The binder covers a patch of strands and adjoining loops on an Ig-like domain of mouse butyrophilin-like protein 9, where hydrophobic side chains lie beside backbone groups open to hydrogen bonding. The binder is a nanobody. Every structure and binding verdict here comes from computation, not experiment.

Target sequence: GSGSDPHISLQGFSGEGIQLQCSSSGWYPKPKVQWRGHQGQCLSPESEAITQNAQGLFSLETSVIVRGGAHSNVSCIIQNPLLPQKKEFV

Starting nanobody: EVQLVESGGGVVQPGRSLRLSCAASGFTYSYPYNHWVRQAPGKGLEWIGNINSGGNTNYNPSLKSLVTISRDDSTNTLYLQMNSLRAEDTAIYYCARIEQGDGPSLYWGKGTLVTVSS

Predicted structure:
Amino acid sequence: GSGSDPHISLQGFSGEGIQLQCSSSGWYPKPKVQWRGHQGQCLSPESEAITQNAQGLFSLETSVIVRGGAHSNVSCIIQNPLLPQKKEFV
Amino acid sequence: EVQLVESGGGVVQPGRSLRLSCAASGFTYSYPYNHWVRQAPGKGLEWIGNINSGGNTNYNPSLKSLVTISRDDSTNTLYLQMNSLRAEDTAIYYCARIEQGDGPSLYWGKGTLVTVSS
Repeated sequence: GSGSDPHISLQGFSGEGIQLQCSSSGWYPKPKVQWRGHQGQCLSPESEAITQNAQGLFSLETSVIVRGGAHSNVSCIIQNPLLPQKKEFV
Repeated sequence: EVQLVESGGGVVQPGRSLRLSCAASGFTYSYPYNHWVRQAPGKGLEWIGNINSGGNTNYNPSLKSLVTISRDDSTNTLYLQMNSLRAEDTAIYYCARIEQGDGPSLYWGKGTLVTVSS
């Protein structure tokens, strides 16, 4: 399945940056998860956890730290690897 | 399409107060958290506080006696009231907003400069 809509929350501050968490559940098969900056570039996550329930569905939690100077939009993108993906996010 | 625009910055004397505004446009859904963040010259980002959709606020403990965050839902505007300003409060002030949905994102404004100087 395509899982729940992803949810971003602010977890706190790490060093001089802002830590964001993205979570979602109910995916099948194991989803692809990416953080993207405003220019579409991939961002490296601070952490990533993917778990599977007794029904075989996947849940994920991933975090990133947004830091540095004046700032750009950041998106959490979760994709079903078996379906074509059209760009529908900013 | 989505925009956050800060305003109200400028040069102020120490001990004075200043209210910053953040006008939001292009958003289609209200979010639980809107944030103010600042960056002093040559420093990293410092979180000031937030306000959720229910009007509850949280503040950086080091700043909480000096700032008040509020909003006006009818104009989709976020406010930061700062009191008893000091030279160390000189910074670019940004608003940031989390938009949830099928493509959840964090958005930032361009910032407004506040200079506290005699």

Numbering runs sequentially along each chain rather than by an antibody scheme, and residues belong to the binder unless marked as the target's. Each design is made from, and compared with, the best so far, called the parent.

## Design 1

In CDR3, P104 rests on target P6 and I8, and L106 on target L20. Their backbones hydrogen-bond to target C76 and V74, respectively. What does P104V/L106I do?

It is predicted to diminish binding, and the start remains the parent. The model cannot place this design reliably. Two beta-branched side chains may disturb the backbone pairing, though neither edit is tested alone.

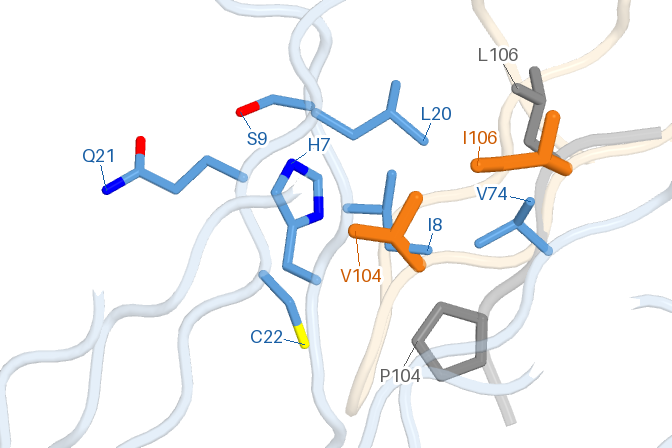
P104V/L106I is overlaid on the parent's pose, with old side chains gray, new ones orange and target residues, including I8, L20 and V74, blue. Only one of the repeated predictions is pictured each time, with dashes for its possible hydrogen bonds; the description keeps to bonds found in a majority of the models.

## Design 2

D102 in CDR3 only grazes target D5, P6 and F89. How does D102V fare?

It ranks higher and becomes the parent. V102 brushes target D5, P6 and C76, while I98 loses contact with target S9. With so little packing, the benefit may come from removing a negative charge near target D5.

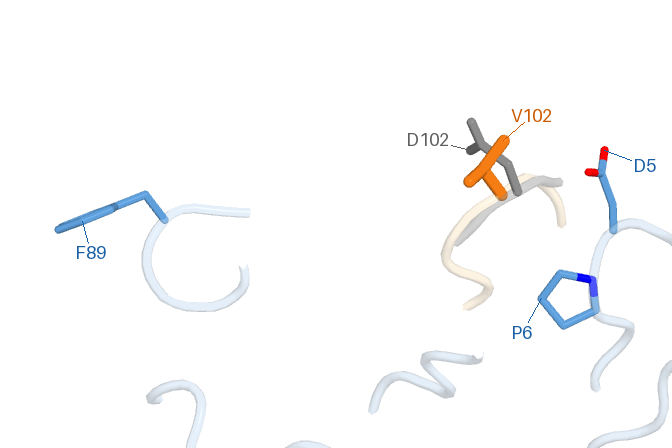
D102V is shown beside target D5, P6 and F89.

## Design 3

N34 in CDR1 has no stable target contact, while I98 in CDR3 lies against target I8. What follows from N34D/I98L?

The pair is predicted to boost binding, and both edits carry forward. D34 still has no lasting contact, L98 reaches target I8 and S9, and framework W108 gains target G68. Leucine may fit this strand better, but the edits' contributions cannot be separated.

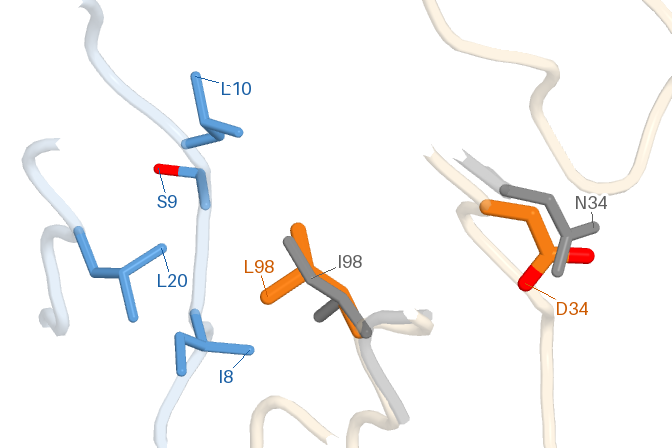
N34D/I98L appears with target I8, S9, L10 and L20.

## Design 4

Q100 in CDR3 leans on target H7 and hydrogen-bonds to the backbone of target I8, while V102 skims target P6 and C76. What about Q100V/V102S?

By the model, this design is far less likely to bind, and its placement is uncertain. Valine cannot make glutamine's side-chain hydrogen bond, a plausible cost, although S102 may contribute.

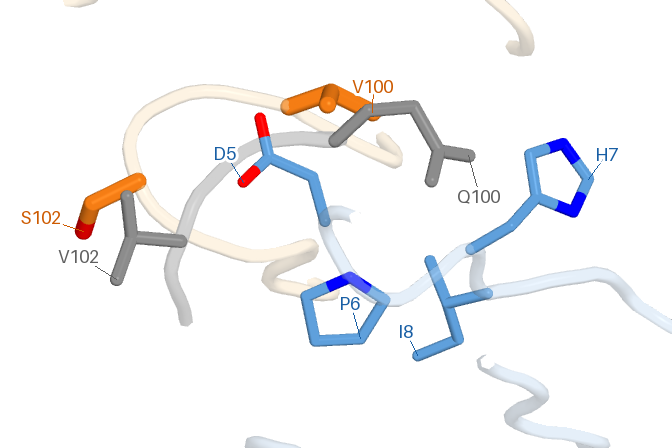
Q100V/V102S is overlaid on the parent's pose near target D5, P6, H7 and I8.

## Design 5

V102 sits at the fringe of target P6 and C76. What happens when V102D restores the aspartate?

The design ranks far lower. D102 holds no consistent contact, although Q100 gains packing on target I8 and framework G44 forms a backbone hydrogen bond with target G15. Repulsion from target D5 would fit both this result and design 2, but the contacts do not explain the size of the drop.

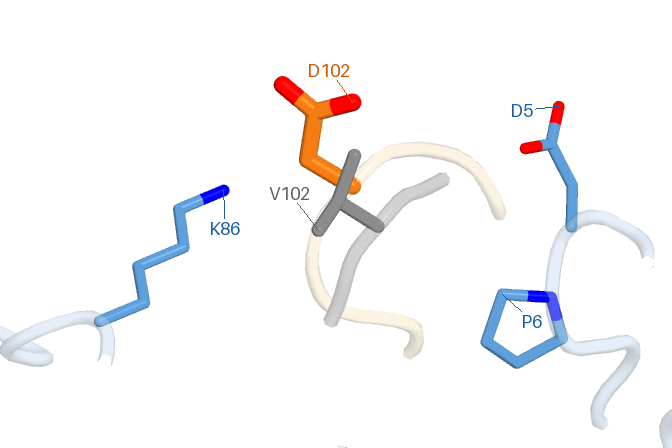
V102D is shown with target D5, P6 and K86.

## Design 6

H35 in CDR1 packs against target L10. How does H35W compare?

Predicted binding diminishes sharply. W35 gives up that packing for glancing contacts with target F13, I18 and L20, and L98 loses target S9. The indole is probably too large to sit where histidine does, despite the hydrophobic surroundings.

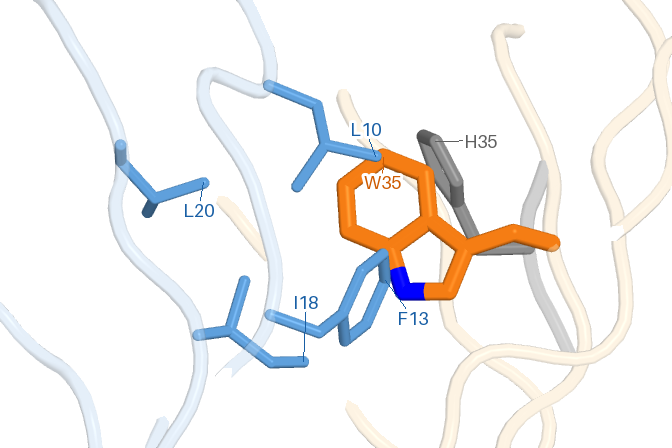
H35W appears among target L10, F13, I18 and L20.

## Design 7

Q100 engages target H7 and the backbone of target I8, while L106 meets target L20 and pairs with target V74. What is the effect of Q100L/L106W?

This design ranks far below the parent, and no dependable arrangement emerges. A lost hydrogen bond at position 100, crowding at 106, or both could be responsible.

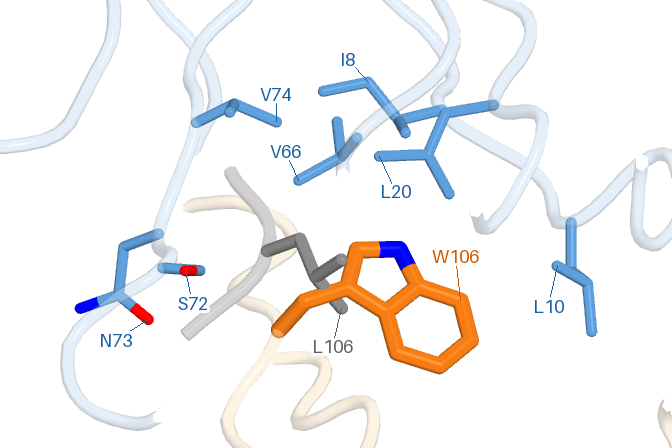
L106W is shown with target residues including L20, V66 and V74.

## Design 8

L98 lies along target I8 and S9. Where does L98Y rank?

It ranks much lower. The model settles on no clear complex, so new contacts cannot be read. Since isoleucine and leucine both fit here, the space may suit an aliphatic side chain better than a long, rigid phenol.

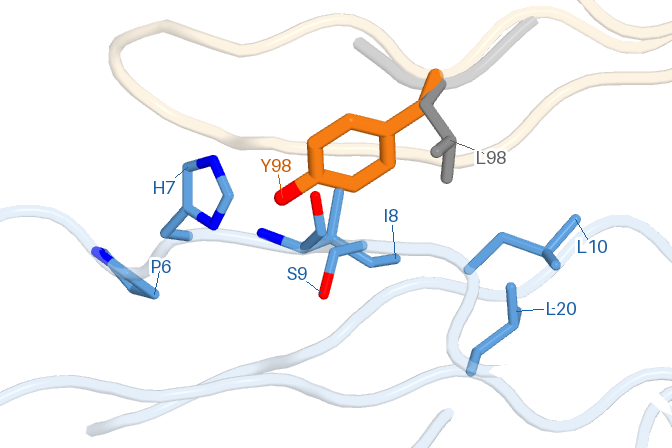
L98Y is overlaid on the parent's pose near target I8, S9 and L10.

## Design 9

P104 nestles against target P6, I8 and C76, sharing a backbone hydrogen bond with the last. What does P104A do?

It makes binding far less likely, by the model, and leaves the pose unresolved. Alanine retains the backbone carbonyl, so the loss probably reflects the proline ring's packing or its restraint on the loop.

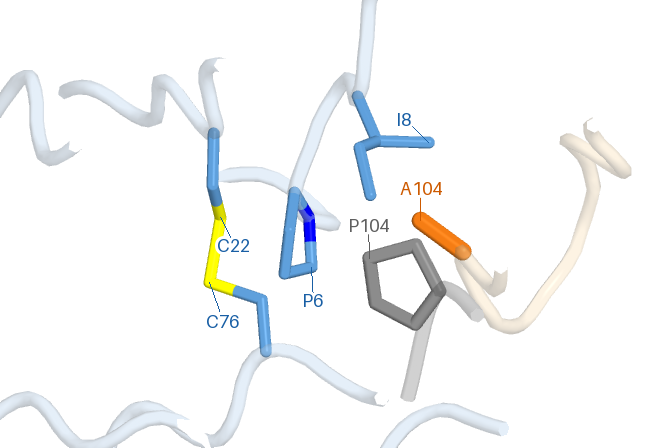
P104A appears with target P6, I8, C22 and C76.

## Design 10

In CDR3, G101 lightly brushes target D5 and P6, and Y107 rests on target N73. How does G101D/Y107N fare?

The pair is predicted to diminish binding greatly, with no trustworthy pose. Aspartate may restrict the turn or repel target D5, while asparagine removes an aromatic surface. Either edit could account for the result.

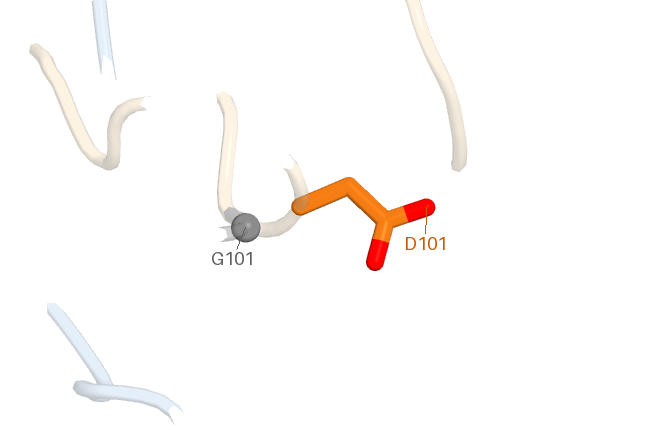
G101D is shown with no target residue close enough to draw.

## Design 11

P104 contacts target P6, I8 and C76, and L106 contacts target L20 and V74. What comes of P104V/L106Q?

The design ranks far lower and cannot be positioned with confidence. Losing the ring may hurt as it seems to in design 9, and a polar amide probably suits target L20 poorly.

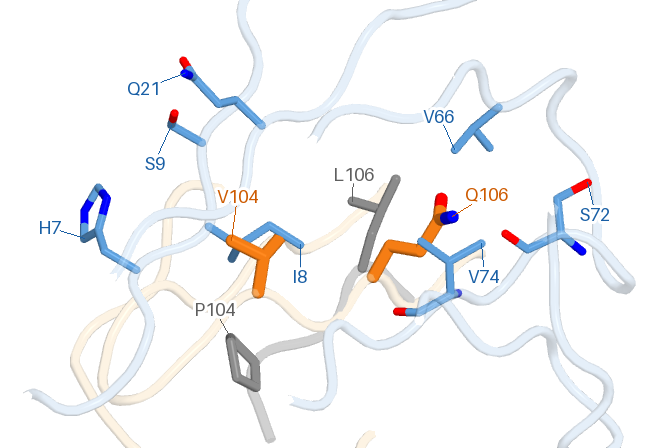
P104V/L106Q is overlaid on the parent's pose near target I8, V66 and V74.

## Design 12

G103 in CDR3 makes only faint contact with target C76 and I77. What does G103R do?

By the model, this design is more likely to bind, and it becomes the parent. R103 packs against target S75 and I77, and Q100 adds packing on target I8. The gain plausibly comes from arginine's long side chain covering surface that glycine cannot reach.

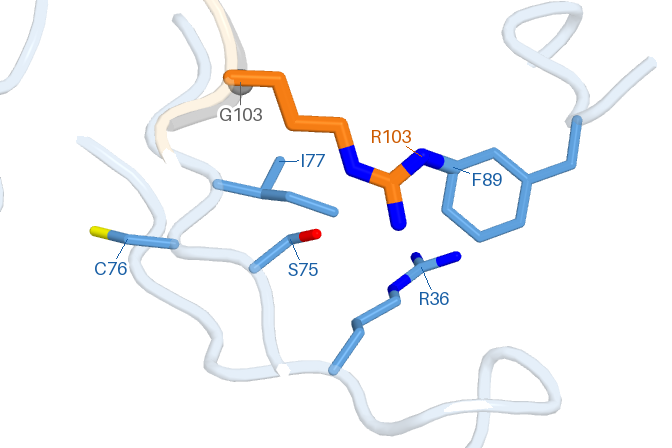
G103R appears with target R36, S75, C76, I77 and F89.

## Design 13

P104, now next to R103, still sits against target P6, I8 and C76. How does P104F compare?

Predicted binding falls steeply, and the model finds no convincing fit. Both a smaller and a larger hydrophobic side chain fare poorly here, which suggests that proline's particular shape matters.

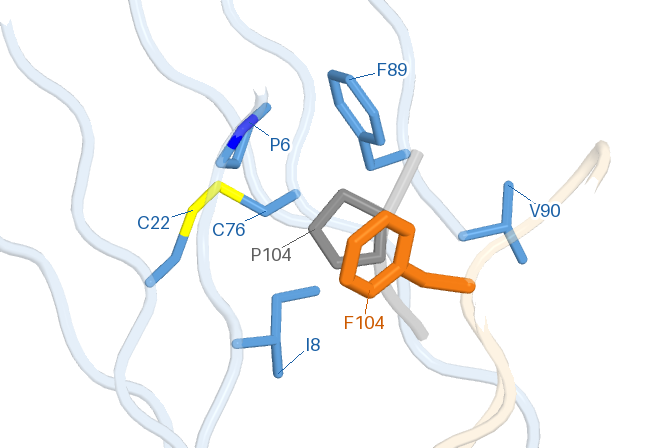
P104F is shown with target residues including P6, I8, C76 and F89.

## Design 14

Beside P104 and its contacts with target P6, I8 and C76, S105 touches and hydrogen-bonds to target S75. What about P104A/S105H?

It ranks far lower, with no reliable geometry to inspect. P104A alone is already costly in design 9, so this says little about histidine except that it does not compensate.

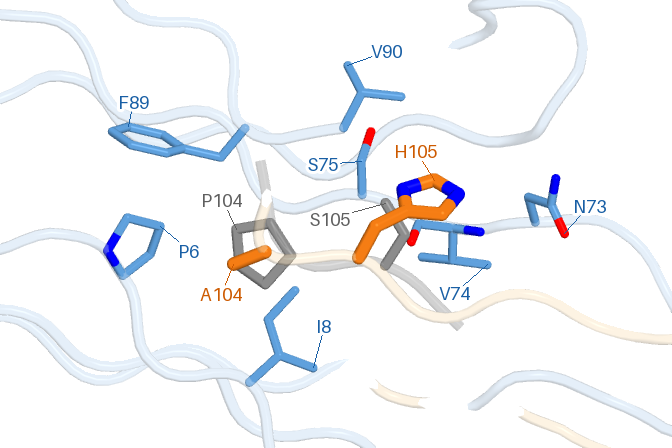
P104A/S105H appears with target residues including P6, I8 and S75.

## Design 15

L106 presses on target L20 while its backbone pairs with target V74. What is the effect of L106Y?

The edit is predicted to diminish binding strongly. Y106 keeps both interactions and adds target I18, and R103 reaches target E88, but framework Y94 and W108 both lose target G69. The larger ring may shift the framework away from that target loop, outweighing the added contacts.

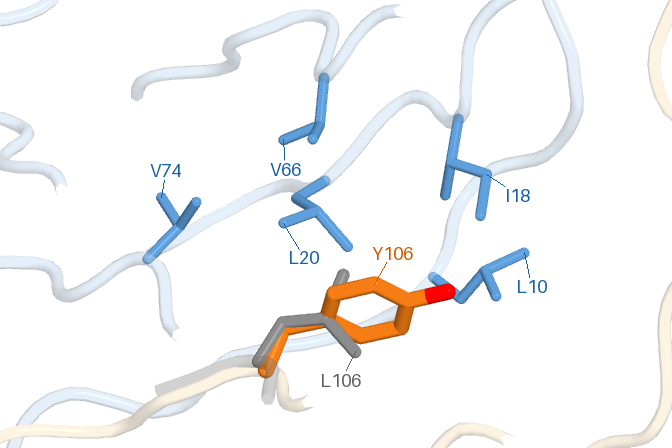
L106Y is shown among target L10, I18, L20, V66 and V74.

## Design 16

Q100 lies against target H7 and I8 and hydrogen-bonds to the latter's backbone. How does Q100T fare?

Binding becomes much less likely, by the model. T100 makes no persistent contact, Y94 loses target G69, and W108 loses target G68 and G69. Threonine is polar but probably too short to reach the strand.

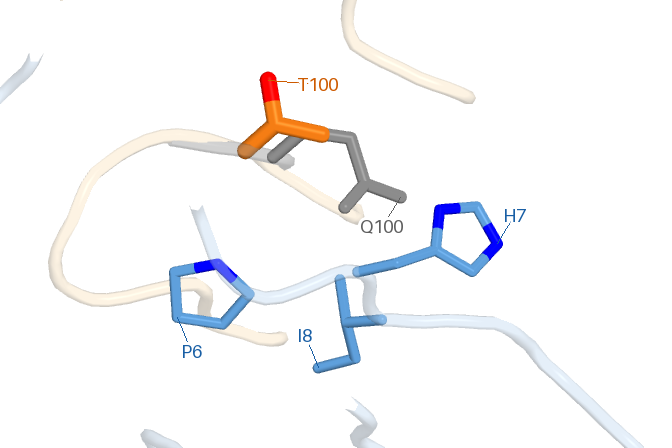
Q100T appears beside target P6, H7 and I8.

## Design 17

R103 covers target S75 and I77, and P104 meets target P6, I8 and C76. Where does R103S/P104L rank?

It falls far below the parent, with its binding mode unresolved. Serine probably forfeits arginine's reach and leucine the restraint of the ring, though their shares are unknown.

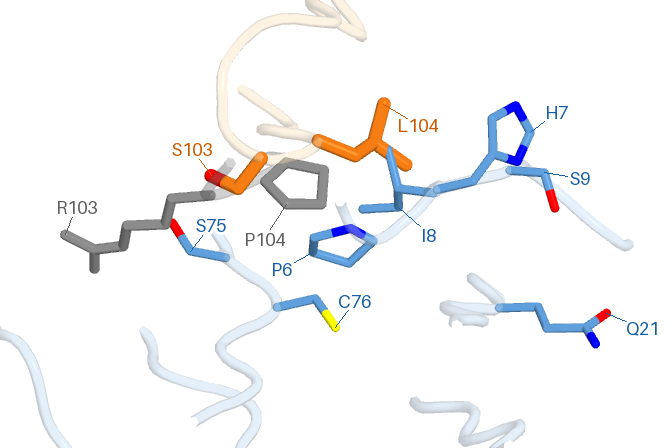
R103S/P104L is overlaid on the parent's pose near target P6, I8, S75 and C76.

## What the predictions favor

Design 12 is the best overall. It carries N34D/I98L/D102V/G103R, ranks far higher than the start and has a confidently predicted interface.

Its sequence: EVQLVESGGGVVQPGRSLRLSCAASGFTYSYPYDHWVRQAPGKGLEWIGNINSGGNTNYNPSLKSLVTISRDDSTNTLYLQMNSLRAEDTAIYYCARLEQGVRPSLYWGKGTLVTVSS

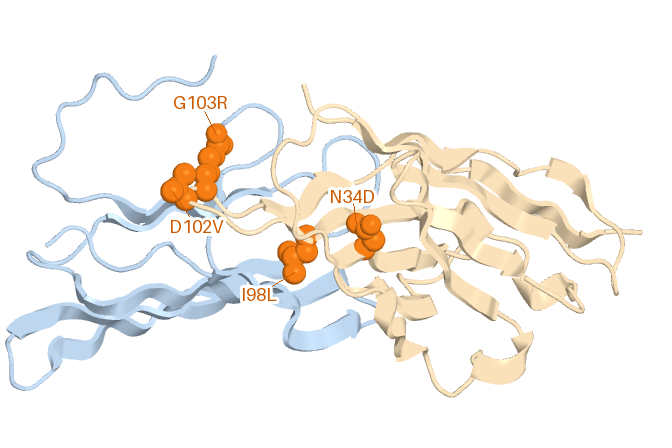
The whole complex shows the target in pale blue and the binder in pale orange, with side chains that differ from the start as orange spheres.

The predictions favor a CDR3 that pairs with a target strand, the backbones of P104 and L106 bonding to target C76 and V74. They prefer proline at 104, leucine at 106, an aliphatic side chain at 98, and a glutamine at 100 that reaches the backbone of target I8. At the loop's tip, valine is favored over aspartate at 102, and arginine over glycine at 103.

Around this core, H35 meets target L10, S105 bonds to target S75, and Y107 rests on target N73, though the last two are never edited alone. Untested framework residues supply further packing: V37 and W47 on target F13, L45 and W108 on target I18, and Y94 and W108 on target G69.

The predictions argue against replacing P104, shortening Q100, returning an acid to 102, or putting larger aromatic rings at 35, 98 or 106. On this hydrophobic surface, they favor a close fit over added bulk.